A binder for this site on ferritin from Actinomycetes must cover a helical surface where nonpolar leucine and valine side chains lie among charged and polar ones. The chemical problem is to shield the nonpolar groups from water without depriving their neighbours of hydrogen bonds. All structures and binding effects described here come from computation, and none has been measured in a laboratory.

The target sequence is: MAKTRKFAELLQNQIRHEFTAAQQYTALAVWFDARDLPRLAKRFYRQSIEERNHALAMVRYLLDRNEPVSIPGTGEVRNDFSSVHEAIELALAQERAVTADIEAMAKAARLEEDYLGEQFVHWFLKEQVEEVSRMSTLLTVVERAGGNLFEVENHLFREQGTETEDAPDMPPVAGGKL

The starting design, a 69-residue minibinder, is: MKSEDEKLFERVIELLEEYIAVYEKELKEAEEKGDDAEAARIRAILRNLESNKEFVMEKIRKEAERARR

The two are predicted to dock like this:
Amino acid sequence: MAKTRKFAELLQNQIRHEFTAAQQYTALAVWFDARDLPRLAKRFYRQSIEERNHALAMVRYLLDRNEPVSIPGTGEVRNDFSSVHEAIELALAQERAVTADIEAMAKAARLEEDYLGEQFVHWFLKEQVEEVSRMSTLLTVVERAGGNLFEVENHLFREQGTETEDAPDMPPVAGGKL
Amino acid sequence: MKSEDEKLFERVIELLEEYIAVYEKELKEAEEKGDDAEAARIRAILRNLESNKEFVMEKIRKEAERARR
């Protein structure tokens, strides 16, 4: 009898978490959009696409390994916030939780001596450190703006043309990266 | 005092260092066998792992500064 592969189980669960994160970031983007914060909205619409790409990279990995894959429904997402600060706190907390999940997958792959799985997860370990750092920086900007949301929007405007759009080495995405 | 993010990033460093050690051992074995194609493959992996480690270490330094303010 084939033994249960912990890494593959965690990866399948993580697909749900990544799609849930995409949906949550869409909800944040819509919340900002409704409040005439277009640069925050744009940032989170784009982040939603990135989380979808993460989910589909995990799908592609399972397909390439001839592993079963299922496309799950998402978890419930929040649509209401009391402030921009609270909305960004949720985003940061979500990135921290995802980072912990990726860490657990790396450890499971190591214990199973699944070196291809470990190599796949390496990209996500570095990606998640960047995601947590960027969200932490955004929260700091919101705090220093002291309620002046125009300053937050201006910060995002100044960043818009300086970030790289692609991370090199991203694993292949099922259906192609958007 | 270390923040939660600093601690999380340090755990990522530990994982990367474990990987580097594994691949360094495999590199030595490939070199001893004269398997040049395998050695080249492993060197590329190690370059990427070292680059990722440096990136994460920079983020740890920045997080440590933020946490102390």

The binder's first helix runs past target Arg96, Glu103 and Arg110, while its second follows target His122, Lys126 and Thr137. Both meet target Val129. Each trial modifies the running best, initially the starting design, and is compared with it.

## Trial 1: V22A, F55W, R66H

Together, V22A, F55W and R66H have a negative predicted effect. Beforehand, binder Val22 grazes target Arg110, binder Phe55 rests on target Lys126 and Glu130, and binder Arg66 hydrogen-bonds to target Thr137. The variant cannot be placed reliably, so crowding by tryptophan and the shorter reach of histidine are only possible explanations.

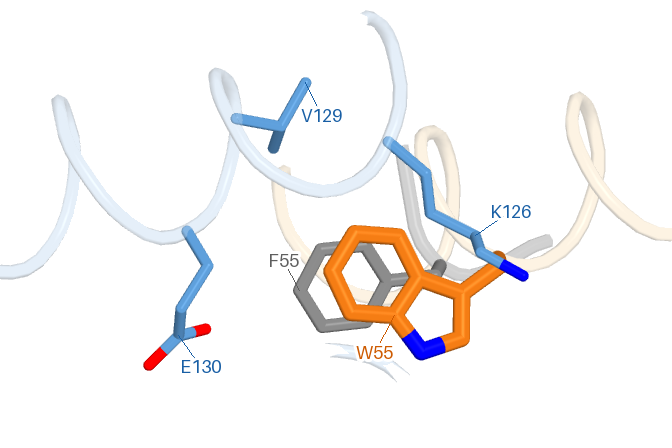
F55W beside target Lys126, Val129 and Glu130, with the old side chain gray, the new one orange and target residues blue. These views use one predicted model apiece and draw its polar contacts as dashes; some don't hold up in repeat predictions, and the text doesn't count them.

## Trial 2: L15F, F55N

The predicted effect of L15F with F55N is negative. Binder Leu15 originally lies against target Glu103, Lys107 and Leu125, and the variant's position is uncertain. A rigid ring may fit poorly there, or asparagine may fail to replace the broad nonpolar face of binder Phe55.

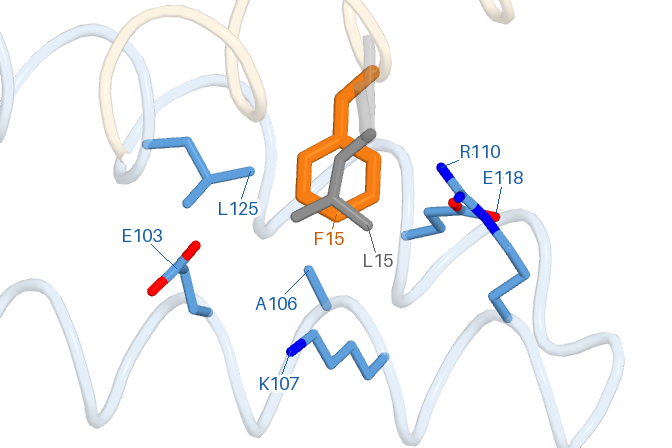
L15F among target Glu103, Ala106, Lys107 and Leu125.

## Trial 3: R69Q

On its own, R69Q is predicted to be neutral. Binder Arg69, at the chain's end, sits near the like charge of target Arg144, which glutamine merely brushes. Removing that repulsion seems to matter little, perhaps because water already screens it. The starting design remains the running best.

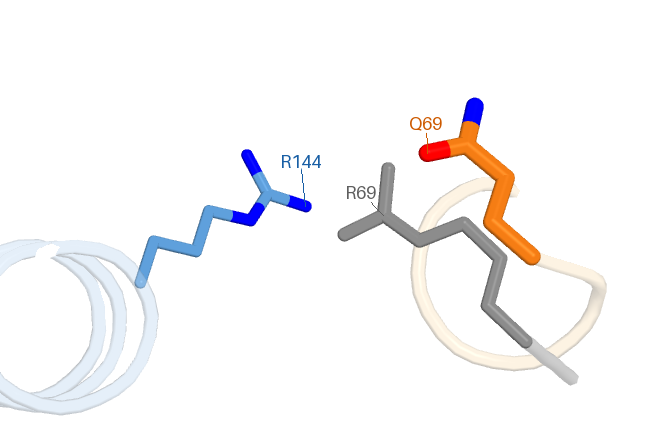
R69Q beside target Arg144.

## Trial 4: Y23H

Y23H has a large positive predicted effect and is carried forward. In the binder's first helix, Tyr23 makes only glancing contact with target Tyr115 and Gln119, and the smaller histidine has no consistent partner. Elsewhere, binder Glu4 meets target Arg96 and binder Tyr19 hydrogen-bonds to the backbone of target Gln119, while binder Leu49 leaves target His122. The smaller ring may let the binder settle differently, but its own contacts do not explain the gain.

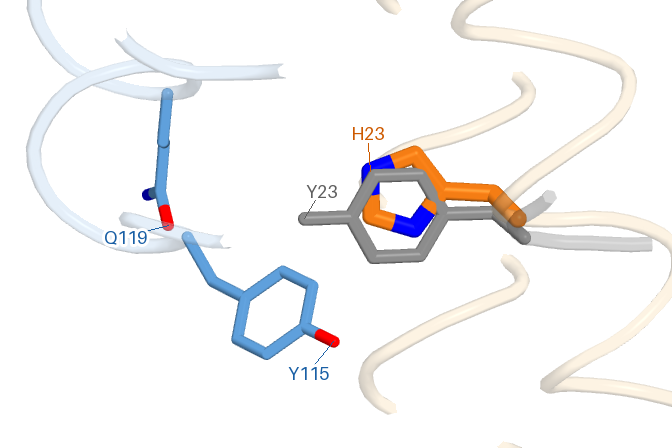
Y23H near target Tyr115 and Gln119.

## Trial 5: E4K, R69Q

Pairing E4K with R69Q gives a neutral predicted effect, and neither is kept. Binder Lys4 still lies against target Arg96, but like charges replace a salt bridge. At the other end, binder Gln69 hydrogen-bonds to target Arg144, and binder Lys62 to target Thr137. The loss and the gains may offset one another.

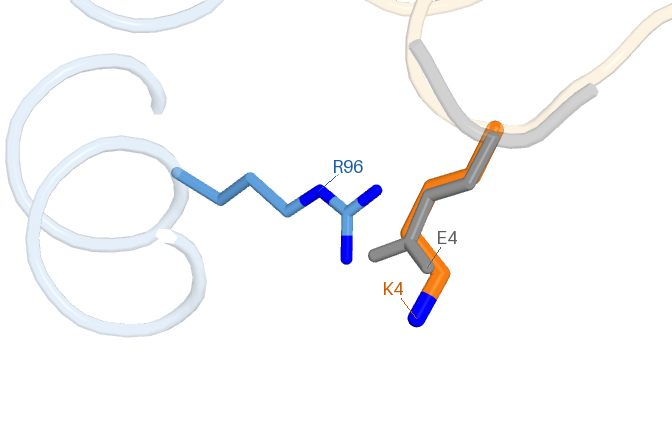
E4K beside target Arg96.

## Trial 6: K7I, Y19L, V22H

For K7I, Y19L and V22H, the predicted effect is strongly negative. In the running best, binder Tyr19 contacts target Glu118, Gln119 and His122, binder Val22 skims target Arg110, and binder Lys7 has no regular partner. Losing the tyrosine's contacts or putting histidine near the arginine could be costly, but without a dependable model of the complex the cause stays open.

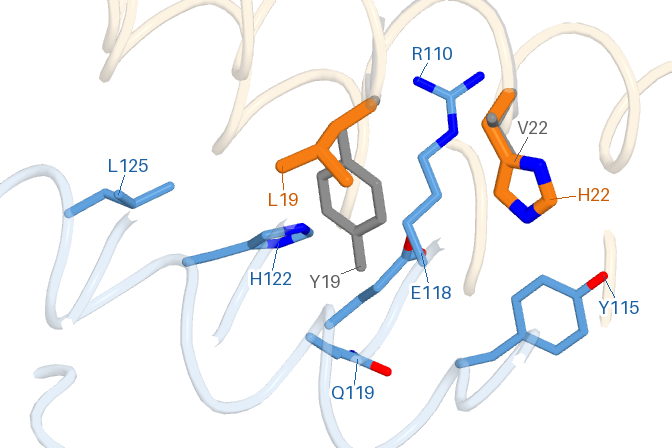
Y19L and V22H near target Arg110, Glu118, Gln119 and His122.

## Trial 7: N52I

N52I is neutral in its predicted effect and is not retained. On the binder's second helix, Asn52 touches target Lys126, and isoleucine extends that contact to target His122. Binder Tyr19 shifts its hydrogen bond from the backbone of target Gln119 to that of Ala106, and binder His23 bonds to target Glu118. The added nonpolar surface and rearranged bonds bring no evident net benefit.

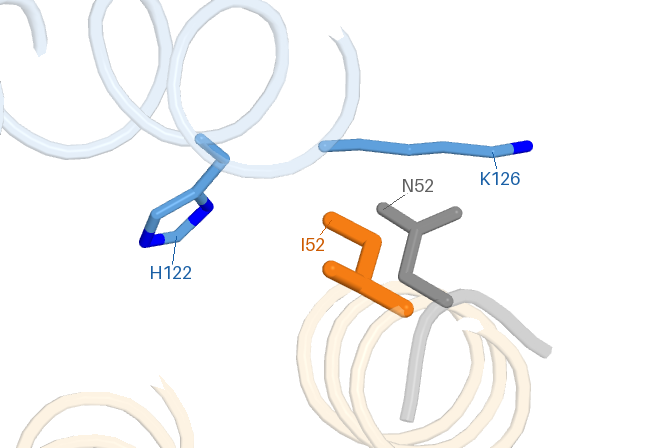
N52I beside target His122 and Lys126.

## Trial 8: D5V, V12W, N52D

A large negative effect is predicted for D5V, V12W and N52D, and no reliable bound arrangement emerges. Binder Asp5 normally forms a salt bridge with target Arg96 and a hydrogen bond with target Ser136, neither of which valine can supply. Binder Val12 sits against target Leu125 and Val129, where tryptophan may be too bulky. N52D also adds a charge near target Lys126, so no single cause is established.

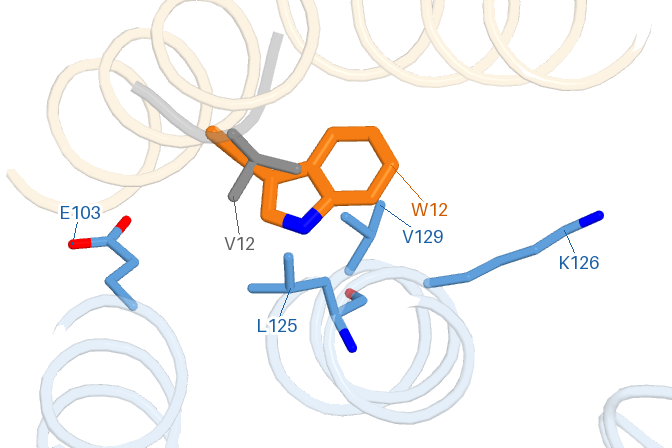
V12W among target Glu103, Leu125, Lys126 and Val129.

## Trial 9: D5T, R69Q

With D5T and R69Q the predicted effect is positive, and both join the running best. Binder Thr5 exchanges the salt bridge to target Arg96 for a hydrogen bond, stays against target Val132 and releases target Ser136. Binder Gln69 only brushes target Arg144, while binder Lys62, Glu63 and Arg66 gain hydrogen bonds to target Thr137, Ser136 and Thr140, respectively. Threonine's hydroxyl and methyl groups plausibly suit a position between arginine and valine. The earlier neutral result for R69Q points toward D5T, although D5T is not tested alone.

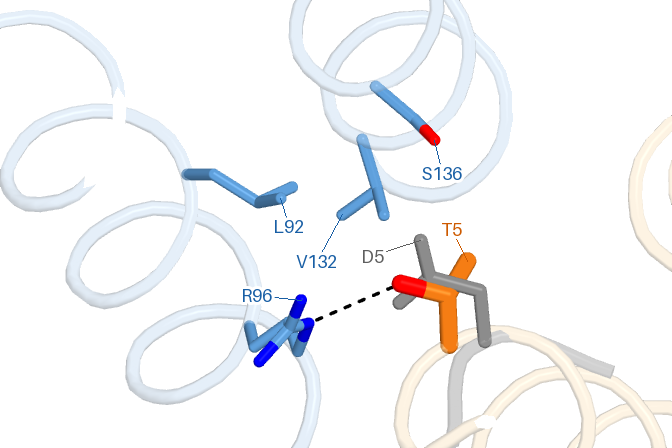
D5T among target Leu92, Arg96, Val132 and Ser136.

## Trial 10: Y19L, N52I, M57Q

Y19L, N52I and M57Q produce a positive predicted effect, and all are carried forward. Where binder Tyr19 lies against target Glu118 and His122, leucine instead meets target Arg110, which loses its salt bridge to binder Glu18. Binder Ile52 spans target His122 and Lys126, and binder position 57 has no lasting contact in either form. Binder Leu8 also reaches target Val132, and binder Val12 and Leu16 reach target Leu125. Better nonpolar packing may explain the gain, which belongs to the combination. Y19L is evidently tolerable here, despite its presence in trial 6.

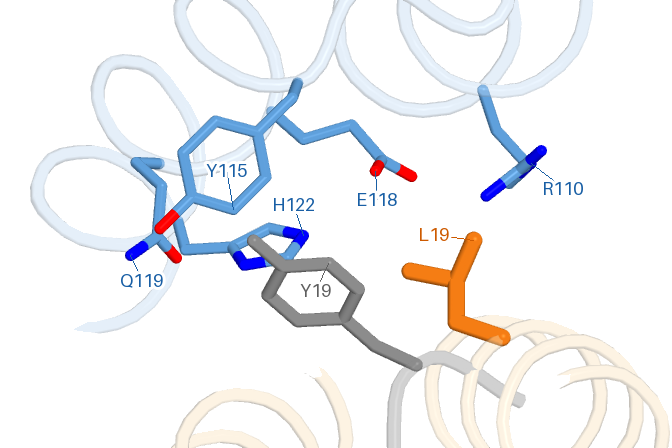
Y19L near target Arg110, Glu118 and His122.

## Trial 11: E14R, E54A

The prediction for E14R with E54A is neutral, leaving the running best unchanged. Neither binder position engages the target consistently, before or after, which probably explains the tolerance of altered charge. Binder Leu8 parts from target Val132, and binder Lys62 from target Thr137, without apparent cost.

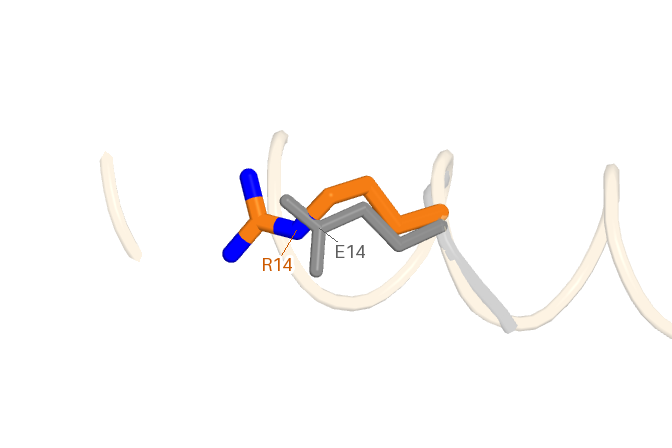
E14R, with no target residue near enough to be drawn.

## Trial 12: R11M, V22A

R11M and V22A likewise have a neutral predicted effect and are set aside. Methionine gives up the salt bridge from binder Arg11 to target Glu103, and alanine scarcely reaches target Arg110, against which binder Val22 rests. Binder Leu15 picks up target Ala106 and Leu125 as binder Val12 and Leu16 withdraw from the latter, a redistribution that may compensate.

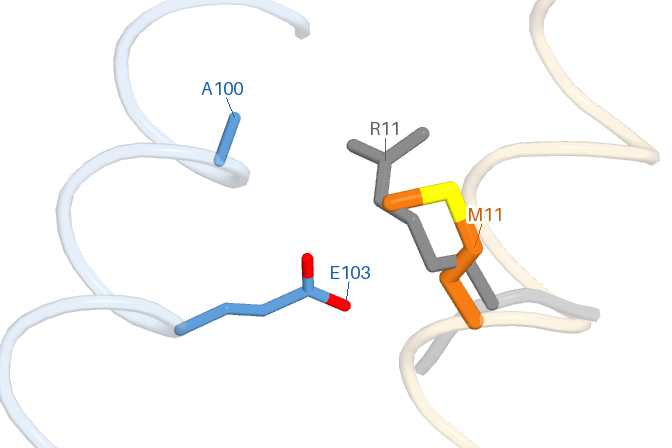
R11M beside target Ala100 and Glu103.

## Trial 13: R11M, L15F, K59R

When R11M, L15F and K59R are combined, the predicted effect is strongly negative. The salt bridge to target Glu103 again disappears, while binder Arg59 keeps the lysine's contacts with target Val129 and Ser133. Binder Phe15 adds target Ala106 and Leu125 to the leucine's partners, but binder Val12 loses target Glu103 and Val129, and binder Leu8 loses target Val132. The ring may prop the first helix away from the surface, although its contribution is not isolated.

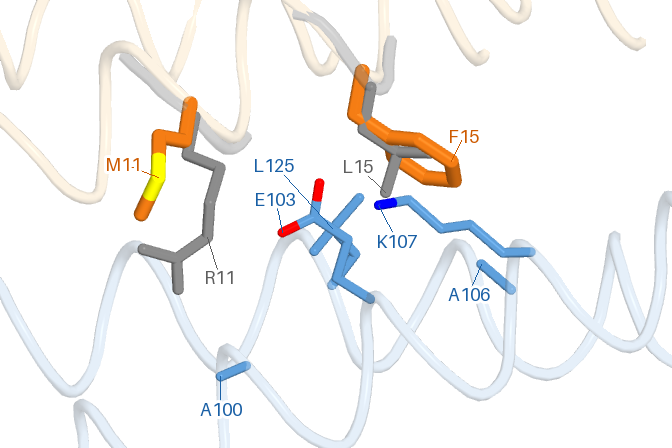
L15F and R11M near target Glu103, Ala106, Lys107 and Leu125.

## Trial 14: L15T, L19P, V56K

The set L15T, L19P and V56K carries a large negative predicted effect. It replaces nonpolar residues at the interface: binder Leu15 against target Glu103 and Lys107, binder Leu19 against target Arg110, and binder Val56 against target Val129. The new contacts cannot be modelled with confidence. Plausibly, threonine covers less surface, proline disrupts the first helix and lysine brings charge onto a nonpolar patch.

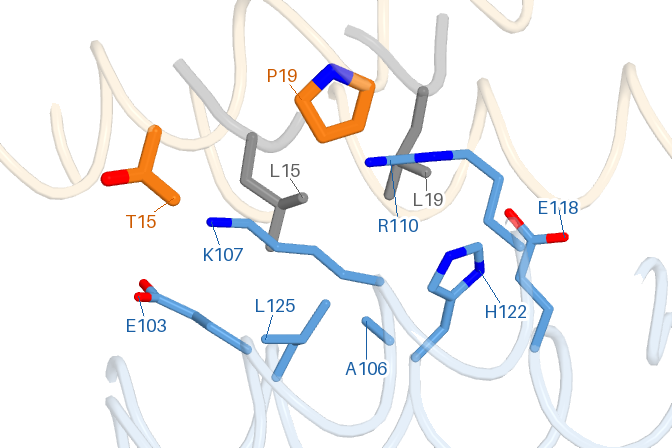
L15T and L19P near target Glu103, Lys107, Arg110 and Leu125.

## Trial 15: L15F, V22T, I45V

L15F, V22T and I45V are negative in predicted effect, so the running best stands. Binder Phe15 gains target Ala106 and Leu125 but leaves Lys107. Binder Thr22 makes slighter contact with target Arg110 than valine does, and shortening binder Ile45 breaks its steady contact with target Tyr115. As in trial 13, binder Val12 separates from target Glu103 and Val129, consistent with the ring acting as a wedge.

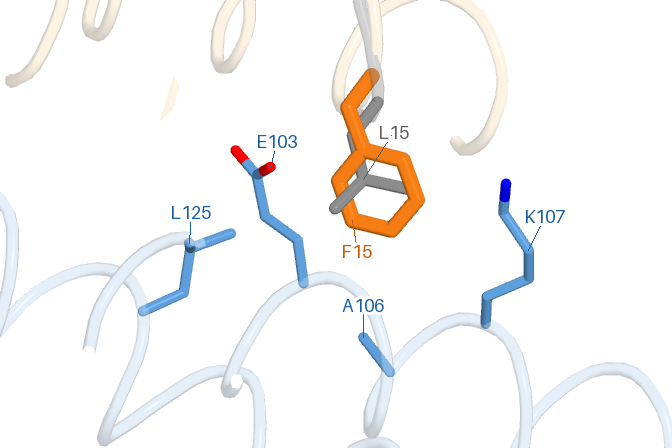
L15F among target Glu103, Ala106, Lys107 and Leu125.

## The resulting design and the needs of the site

The overall best design comes from trial 10 and carries D5T, Y19L, Y23H, N52I, M57Q and R69Q. Their joint predicted effect relative to the start is strongly positive, and the interface is modelled with confidence.

Its sequence is: MKSETEKLFERVIELLEELIAVHEKELKEAEEKGDDAEAARIRAILRNLESIKEFVQEKIRKEAERARQ

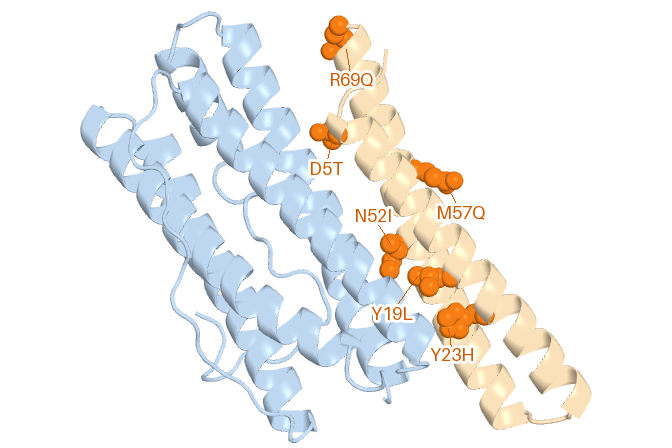
The whole final complex, with the target pale blue, the binder pale orange and side chains that differ from the start as orange spheres.

The predictions favor a nonpolar core in which binder Leu8, Phe9, Val12, Leu16, Phe55 and Val56 cover target Leu125, Val129 and Val132. Beside it, medium-sized aliphatic side chains lie against polar target residues: binder Leu15 on Glu103 and Lys107, binder Leu19 on Arg110, and binder Ile52 on His122 and Lys126.

Around this core they favor hydrogen-bonding groups. Binder Thr5 meets target Arg96, and binder Lys62, Glu63 and Arg66 engage the hydroxyl-bearing patch of target Ser136, Thr137 and Thr140. Histidine in place of tyrosine at binder position 23 is the only gain traced to a single substitution, and in the final complex it bonds to target Arg110 and Glu118. Charge changes at binder positions 14, 54 and 69 appear to matter little.

The predictions disfavor combinations that put large rings at binder positions 12 or 15, replace binder Phe55, or introduce a helical proline along with a charge facing target Val129. Since these cautions come from grouped substitutions, each is an inference. Together they suggest choosing side chains that keep both helices intact and seated on the target's nonpolar patch.